# Reading a Charged and Greasy Surface: A Nanobody Against a MazG Domain

## The problem the site poses

How does a small protein hold on to a surface that is oily in one spot and charged in the next? Our target is the putative catalytic core domain of a bacterial MazG protein, a family of enzymes that break down nucleoside triphosphates. Our binder is a nanobody, a single antibody domain that reaches out with three loops, helped here by part of its framework. Numbering is sequential along each chain shown.

The target's sequence: MDLTAFAIQIFEDNKKKGFWDEKRNVGEMLMLVVSELGEAIEARRKGRMCKEQKSMELFALNVKDTFEDEIADAIIRLLDMCGGLEIDIHWHVFAKLEYNKTRERLHGKKY

The starting nanobody's sequence: EVQLVESGGGVVQPGGSLRLSCVASRIDFSKKWMAWYRQTPGNQRDWLATITTTGNQFYADSVKGRFTVSRDNAKNTVYLQMNSLRPEDTALYYCRDFRSDYWGQGTLVTVSS

Co-folded model of the target and the binder:
Amino acid sequence: MDLTAFAIQIFEDNKKKGFWDEKRNVGEMLMLVVSELGEAIEARRKGRMCKEQKSMELFALNVKDTFEDEIADAIIRLLDMCGGLEIDIHWHVFAKLEYNKTRERLHGKKY
Amino acid sequence: EVQLVESGGGVVQPGGSLRLSCVASRIDFSKKWMAWYRQTPGNQRDWLATITTTGNQFYADSVKGRFTVSRDNAKNTVYLQMNSLRPEDTALYYCRDFRSDYWGQGTLVTVSS
């Protein structure tokens, strides 16, 4: 799956809903991601975890506002921002993973 | 002012192919992500495909594997090759600079069974 195509689709869908009708502040968009992660922390502390019986029919009951759901909200917000800012996020994620392999290999050397 | 002229639409049978063109002027075309959209009556425009400045291509799931976007920077033109056309592909097709608010008149594609 291409993360950039996914980001573009999320952005286009949100644009249809009016979320991009006005100028978006990058700092505000990032703070909303932080807010979702804060809600994930709260959900985990309260034991609100996604139930094993999950489906679209059971979403509101077993999935909504759970730790896993708040993580998904944060990811969706990041991808929406990437789409709207023309960031090729797929390239950046995979390039960083390749870079990290080089660092780990170098850190493993002794003597 | 940006100008976008879509062309190449027409009537085709299911399973047929069609190639759309979009000529953009009064923009720095080689530095813009270009995209294709389509619109059916009573609905908002749906995103189909995007091509980056370096030629990387991204597709909506509904057209992946059937449509191909390409660009010719020397001609300020973006293309949409549409294969294996279906009646549900019947729509008015638009191109756009991905970040722009400008829309051309579009080009009509009719896929009739």

The site joins a helical face, where the target's Ile8 and Phe11 offer grease, to a loop carrying the acids Glu86 and Asp88. The target's Lys15 and Lys16 add positive charge nearby. A binder must therefore bury oily side chains and also place its charges with care.

Every structure and every effect described here is computed, not measured: each rests on how a structure prediction model scores the interface. Whether any of these designs really binds is unknown.

## The third loop over Ile8, Phe11 and Glu86

The starting design is our first reference. Its Thr50 rests against the target's Ile8, its Phe98 covers Ile8, Phe11 and Glu86, and its Arg99 lies along Glu86. What happens with Thr50Asn/Phe98Tyr/Arg99Ala? This mutant is predicted to impair binding severely, and the reference stays. The model no longer settles on a trustworthy arrangement, so we cannot say which contacts survive. One likely contributor is alanine, which is too short and too neutral to replace arginine beside an acid, but the three substitutions are not separated.

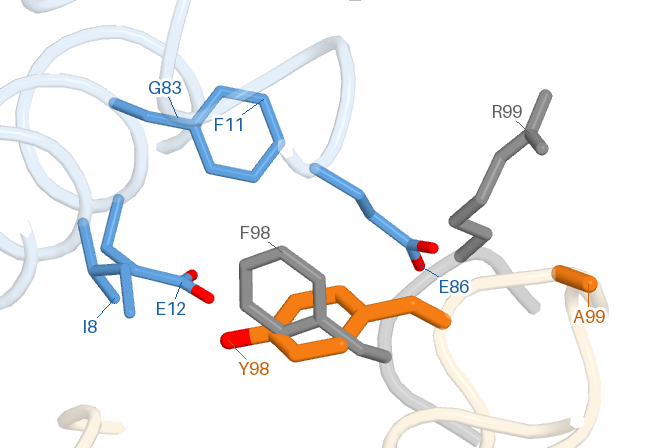
Phe98Tyr and Arg99Ala laid onto the earlier design's pose, with old side chains gray, new ones orange and the target's Ile8, Phe11, Glu12, Gly83 and Glu86 blue. The close-ups each come from a single predicted structure, whose polar contacts are dashed; only those that persist from model to model count as bonds in the text.

Now consider the binder's Asp97, an acid sitting close to the target's acidic Glu86. What does Asp97Tyr do? Predicted binding is improved, and tyrosine is carried forward into a new reference. Tyr97 itself finds no lasting partner on the target. Its neighbors do: Phe98 now also meets Gly83, while Arg99 lies against Gly84 and its side chain hydrogen-bonds to that residue's backbone. The gain probably owes something to removing one negative charge from the vicinity of another.

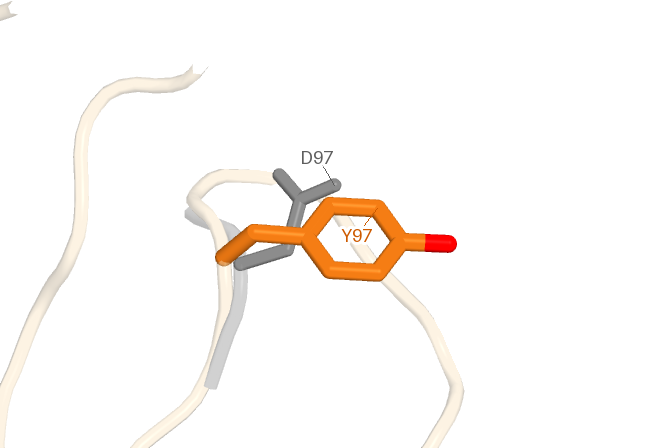
Asp97Tyr in close-up, with no target residue near enough to be drawn.

## Where the second and third loops share the acidic edge

Take three substitutions together: Asp28Asn in the first loop, Thr52Ile in the second and Phe98Pro in the third. Does the interface tolerate losing a large aromatic ring? The modelled interface improves by a large margin, and all three changes enter the reference. Residue 28 has no lasting contact before or after. Ile52 now rests on the target's Asp88, where Thr52 met nothing. Pro98 keeps Phe11 and Glu86 but gives up Ile8 and Gly83. Meanwhile the binder's Trp33 gains Ile8 and Ile87, and its backbone hydrogen-bonds to Glu86.

There are costs too: a hydrogen bond from Arg45's backbone to Lys16, another from Asn56 to Asp88, and Phe58's contact with Asp2. Proline's stiffness may help steady the loop, though this mutant alone cannot share out the credit.

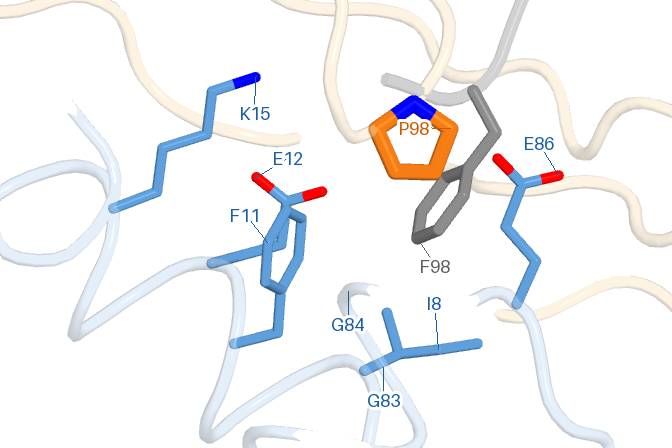
Phe98Pro in close-up beside the target's Ile8, Phe11, Glu12, Lys15, Gly83, Gly84 and Glu86.

What if the second loop changes again, with Ile52Thr/Phe58Trp, while the third takes Arg99Glu? This mutant is expected to hurt binding badly, so the reference is kept. In that reference, Ile52 touches Asp88, Phe58 lies over the target's Thr4, Ala5 and Ile8, and Arg99 rests on Trp20 and Gly84. With the substitutions, no arrangement is reliable enough to read. Glutamate reverses the charge of residue 99 in a neighborhood that includes the acidic Glu86, a plausible source of trouble, but the other two changes may share the blame.

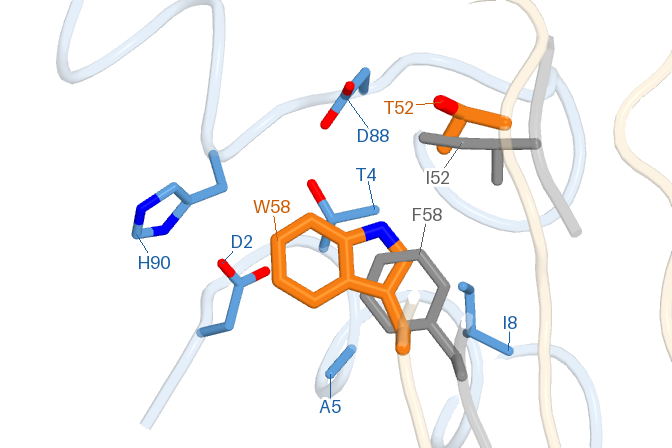
Phe58Trp and Ile52Thr in close-up beside the target's Asp2, Thr4, Ala5, Ile8, Asp88 and His90.

Can we now ask about residue 98 by itself? Pro98Phe restores the original ring and changes nothing else. Predicted binding is reduced, and proline stays in the reference. Yet both side chains lie against the same target residues, Phe11 and Glu86, so the contacts do not explain the difference. A phenylalanine leaves the loop freer to move than a proline does, which may matter here. At least in this setting, the preference for proline over phenylalanine is isolated.

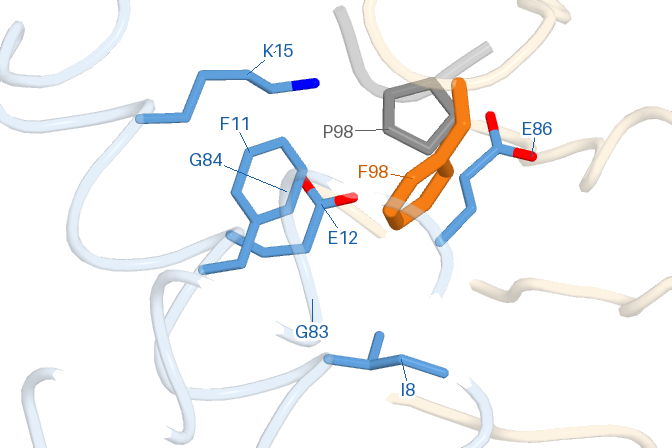
Pro98Phe in close-up beside the target's Ile8, Phe11, Glu12, Lys15, Gly83, Gly84 and Glu86.

## The first loop beside Glu86

The binder's Lys32 makes only light contact with the target's Glu86. Does its charge matter, then? Lys32Glu tests exactly that, and it is predicted to impair binding; the reference does not change. An acid now sits near an acid. Arg99 shifts its attention, resting on Glu86 and forming a salt bridge with it, but it gives up Trp20, and Pro98 loses its contact with Glu86. Repulsion between the two glutamates is the simplest reading, and the new salt bridge does not appear to make up for it.

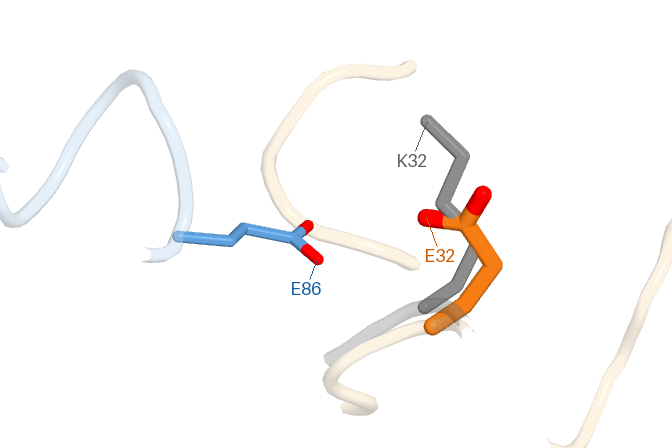
Lys32Glu in close-up beside the target's Glu86.

Suppose the positive charge is kept instead, as Lys32Arg, but alongside Ile52His and Ser100Tyr. Is that gentler? No: the modelled interface deteriorates sharply, and the mutant is set aside. In the reference, Ile52 rests on Asp88, while Ser100 just reaches Lys15. Afterward the prediction is too uncertain to give a dependable contact at any of the three positions. Tyrosine is far bulkier than serine and may crowd the loop, but nothing here isolates it from its companions.

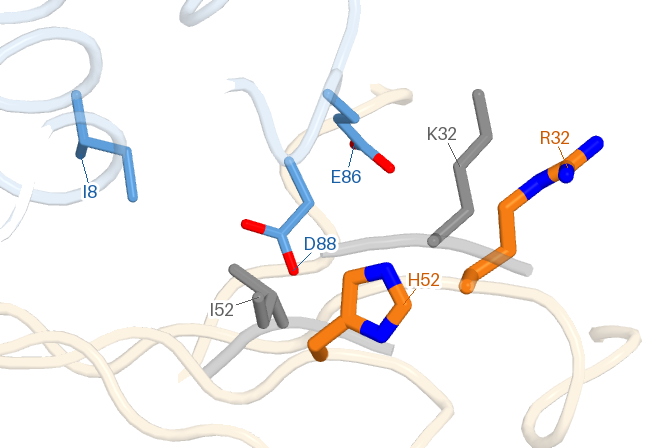
Ile52His and Lys32Arg in close-up beside the target's Ile8, Glu86 and Asp88.

What about Ile52Ser/Thr54Asp/Pro98Phe, which brings a small polar residue, an acid and an aromatic ring at once? Predicted binding is essentially unchanged, and the reference stands. Ser52 lets go of Asp88, and Asp54 loses the slight touch Thr54 had there. Phe98, however, covers Ile8, Phe11, Gly83 and Glu86. Asn56 regains a hydrogen bond to Asp88 and Phe58 regains Asp2, while Trp33 gives up Ile8 and its backbone bond to Glu86. Gains and losses may simply offset each other. The same Pro98Phe hurts when made alone, so its effect depends on its company.

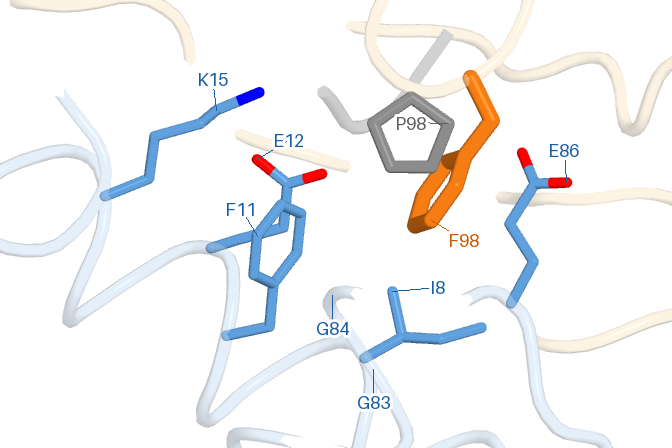
Pro98Phe in close-up beside the target's Ile8, Phe11, Glu12, Lys15, Gly83, Gly84 and Glu86.

## The second loop along the Thr4 to Ile8 helix

How finely does this site judge one greasy side chain against another? Ala35Val/Ile52Val/Phe58Leu makes three modest swaps, all between nonpolar residues. Together they are expected to hurt binding greatly, and none is kept. Val35 still grazes the target's Glu12, as Ala35 does. Val52 no longer holds Asp88, and Leu58 keeps Ala5 and Ile8 but loses Thr4. The shorter valine and the ringless leucine probably cover less of the target, though we cannot weigh them separately.

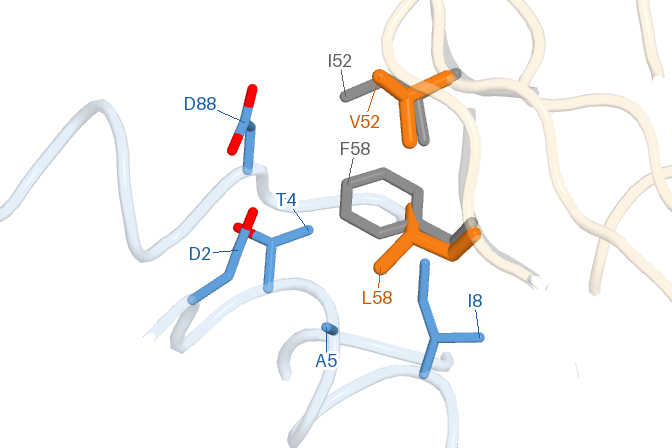
Phe58Leu and Ile52Val in close-up beside the target's Asp2, Thr4, Ala5, Ile8 and Asp88.

Let us go further from grease, with Ile52Asn and Phe58Asn, and add Arg99Tyr. What remains? Predicted binding is reduced drastically, and the reference is retained. The earlier contacts, Ile52 on Asp88, Phe58 on Thr4, Ala5 and Ile8, and Arg99 on Trp20 and Gly84, have no dependable counterparts in the new model. Asparagine is small and polar, a poor match for the oily Ala5 and Ile8, which may be part of the story. Arg99Tyr cannot be judged apart from it.

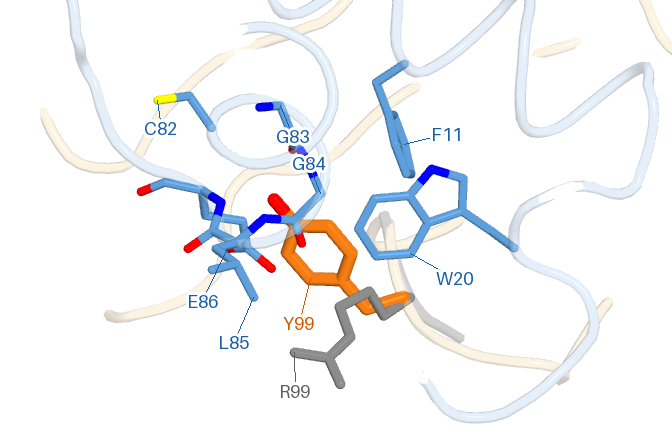
Arg99Tyr laid onto the earlier design's pose, beside the target's Phe11, Trp20, Cys82, Gly83, Gly84, Leu85 and Glu86.

Would more bulk do better? Thr50Ile/Thr54Ser/Tyr97Trp enlarges two side chains and trims one. This mutant is predicted to impair binding, and the reference holds. The puzzle is that little seems lost: Ile50 still rests on Ile8, Ser54 still lightly meets Asp88, and Trp97 gains a faint touch on Glu86. Phe58 even adds Asp2 and Arg99 adds Phe11, while Gln44 loses its packing against Lys16. These contacts do not clearly account for the result, and the three changes remain entangled.

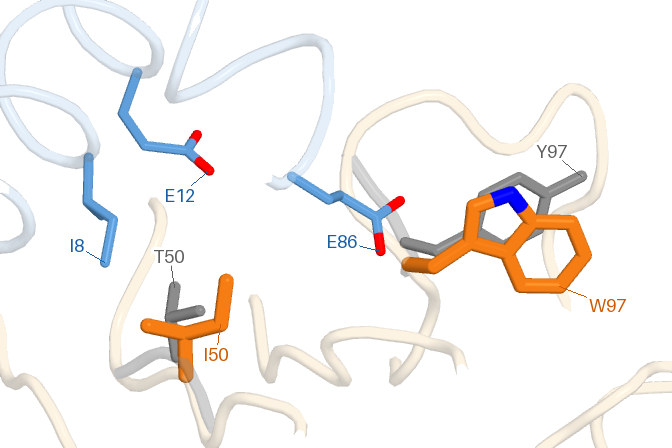
Thr50Ile and Tyr97Trp in close-up beside the target's Ile8, Glu12 and Glu86.

Next comes Thr54Gly/Gln57Thr/Pro98Arg. Can a long, charged side chain serve at position 98? In this combination, the modelled interface deteriorates, and proline remains. Gly54 drops the slight contact with Asp88, and residue 57 meets nothing either way. Arg98 stays against Glu86, and its side chain hydrogen-bonds to the backbone of Gly84, but the contact with Phe11 is gone. A charged group is probably a weaker partner for that oily ring, although the loop's other two changes could also contribute.

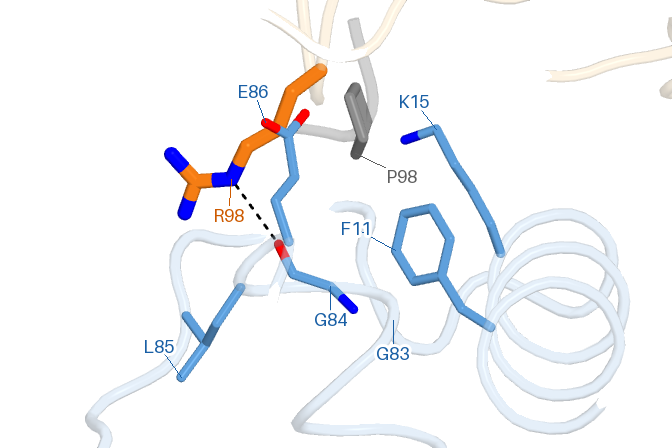
Pro98Arg in close-up beside the target's Phe11, Lys15, Gly83, Gly84, Leu85 and Glu86.

What if we keep the ring at position 58 and add only a hydroxyl? Phe58Tyr leaves predicted binding about where it was, so the reference keeps phenylalanine. Tyr58 lies over the same three target residues, Thr4, Ala5 and Ile8. The shared aromatic ring likely does most of the work, with the hydroxyl neither rewarded nor penalized.

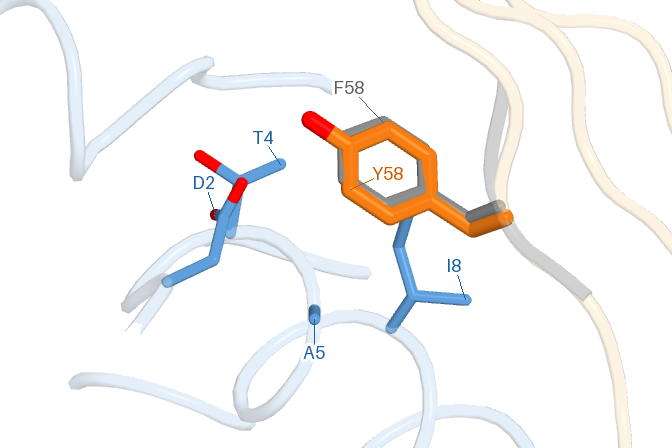
Phe58Tyr in close-up beside the target's Asp2, Thr4, Ala5 and Ile8.

## From Asp88 to the tip of the third loop

If an aromatic residue suits position 58, does one suit position 52 as well? With Ile52Tyr as the only change, predicted binding is reduced by a large margin, and isoleucine stays. Ile52's contact with Asp88 has no reliable replacement, because the model gives no trustworthy placement for the mutant. Tyrosine's greater size may be more than this spot can accommodate.

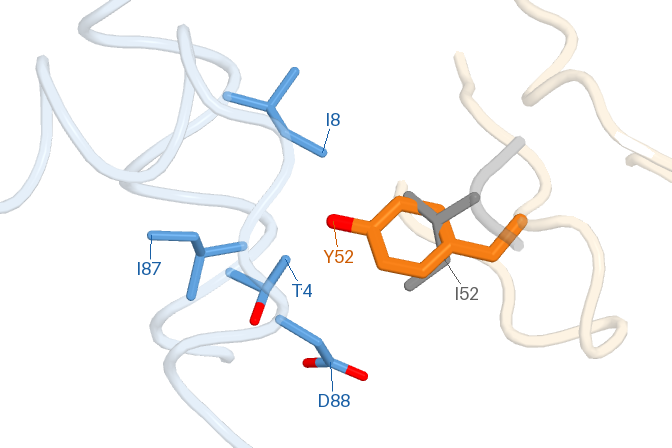
Ile52Tyr in close-up beside the target's Thr4, Ile8, Ile87 and Asp88.

And how sensitive is residue 50, which faces the target's Ile8? Thr50Ser removes a single methyl group. Predicted binding is unchanged, and threonine remains by default. Serine still rests on Ile8, so the two small side chains appear interchangeable here.

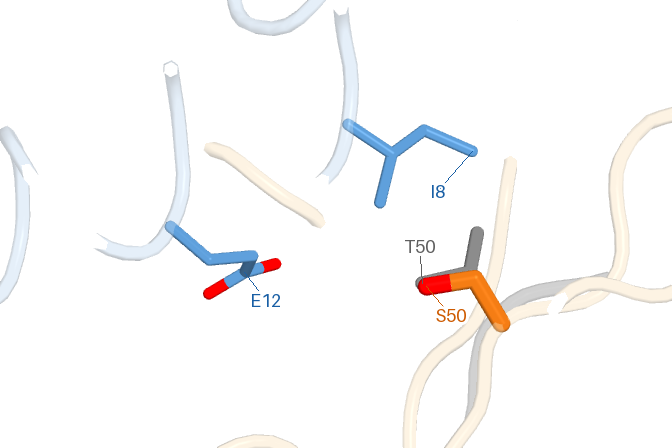
Thr50Ser in close-up beside the target's Ile8 and Glu12.

Tyr97 touches nothing lasting on the target. Is it therefore dispensable? Tyr97Gly is expected to hurt binding severely, and tyrosine is retained. The prediction loses its confident arrangement altogether, even though residue 97 had no direct contact to lose. Glycine is the most flexible residue, so it may loosen the loop that positions its neighbors. A residue can matter without touching the target.

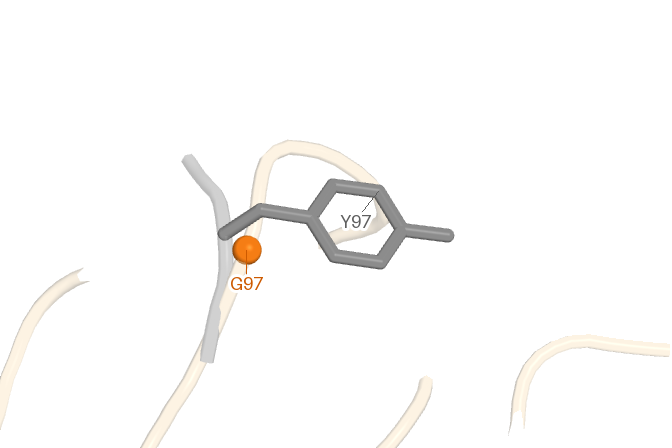
Tyr97Gly laid onto the earlier design's pose, with no target residue near enough to be drawn.

Can purely greasy side chains carry the loops? Phe58Leu/Pro98Val/Arg99Ile puts the question at three contact positions. The modelled interface deteriorates greatly, and the reference is unchanged. Leu58 keeps Thr4 and Ala5 but loses Ile8. Val98 only skims Phe11, Glu12 and Glu86. Ile99 moves onto Glu86, leaving Trp20 and Gly84.

New polar links do form: Arg45's backbone bonds to Lys16, Arg96 pairs with Glu12, and Asp101 pairs with Lys15. Gln44, though, loses its hydrogen bond to Lys16's backbone. The added charge pairs apparently do not repay the lost coverage, and no single substitution can be held responsible.

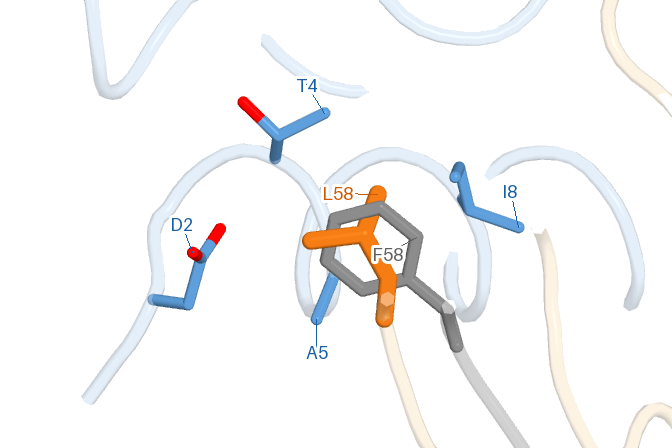
Phe58Leu in close-up beside the target's Asp2, Thr4, Ala5 and Ile8.

## The lysine side and the rim

The binder's Arg96 sits near the target's Lys15, positive beside positive. What does Arg96Gly change? It is predicted to improve binding, and glycine is carried into a new reference. Gly96 makes no lasting contact of its own, while Arg99 gains Phe11. Relief from the like charge is the likeliest reason. Notice that glycine fares very differently here than at the adjacent position 97.

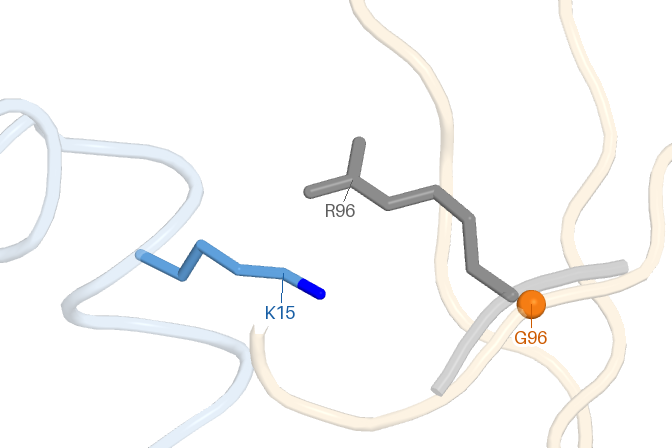
Arg96Gly in close-up beside the target's Lys15.

Out at the rim, the binder's Lys31 only brushes Glu86. Does swapping its charge for a ring, as Lys31Phe, matter? Predicted binding stays about the same, and lysine is kept. Phe31 brushes Glu86 just as lightly, so this position probably contributes little either way.

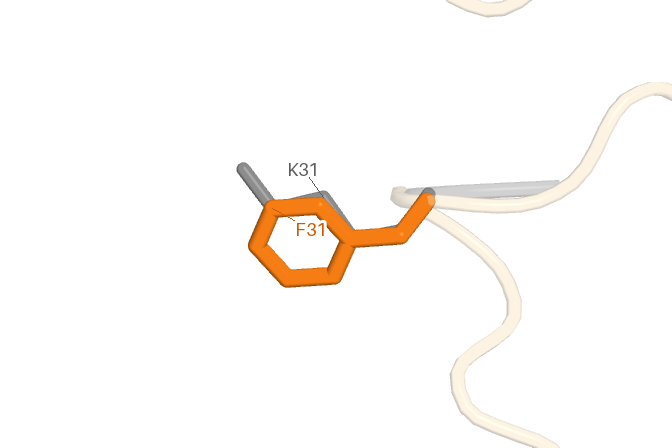
Lys31Phe in close-up, with no target residue near enough to be drawn.

The overall best design is therefore the reference set by Arg96Gly. It differs from the start by Asp28Asn/Thr52Ile/Arg96Gly/Asp97Tyr/Phe98Pro, and it is predicted to bind far better than the start.

The best design's sequence: EVQLVESGGGVVQPGGSLRLSCVASRINFSKKWMAWYRQTPGNQRDWLATIITTGNQFYADSVKGRFTVSRDNAKNTVYLQMNSLRPEDTALYYCGYPRSDYWGQGTLVTVSS

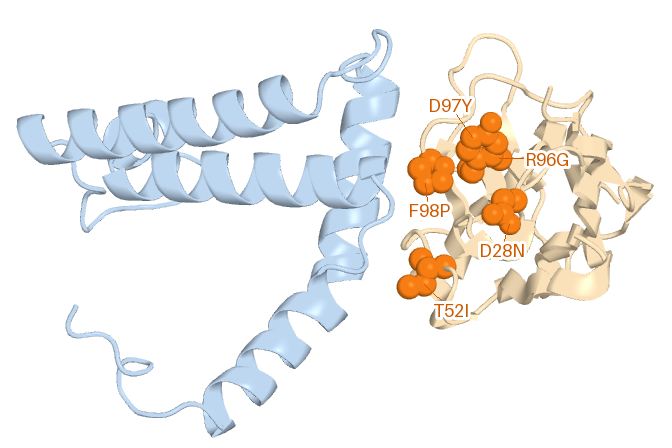
The whole final complex, with the target pale blue, the binder pale orange and the side chains that differ from the start shown as orange spheres.

## What this target wants from a binder

The predictions favor an aromatic ring at position 58, lying over the target's Thr4, Ala5 and Ile8. Phenylalanine and tyrosine do equally well; leucine, asparagine and tryptophan appear only in combinations that fare badly. Position 50, beside Ile8, accepts a small threonine or serine. Position 52 suits isoleucine against Asp88 and strongly disfavors tyrosine, although serine is tolerated in one combination. Trp33 bridges Ile8 and the Glu86 to Asp88 loop in the final model.

Charge needs matching. Near Glu86, the predictions favor lysine at position 32, which forms a salt bridge there in the final model, and disfavor glutamate. They also favor removing the acid at position 97 and the arginine at position 96, which faces Lys15. Position 97 wants tyrosine rather than glycine, despite its lack of direct contact.

Position 98 favors proline over phenylalanine when tested alone, though a different second loop can blur that preference. Arg99 reaches Phe11, Trp20 and Gly84. All four of its replacements coincide with large predicted losses, but always in company, so keeping arginine is a sensible default, not a proven rule.

In the framework, Tyr37 and Trp47 meet Glu12, while Gln44 and Asp46 engage Lys16. These four are never varied, so their value is inferred from modelled contacts alone. Overall, the predictions favor well-fitted grease over Ile8 and Phe11, opposite charges at the rim, and a third loop that holds its shape.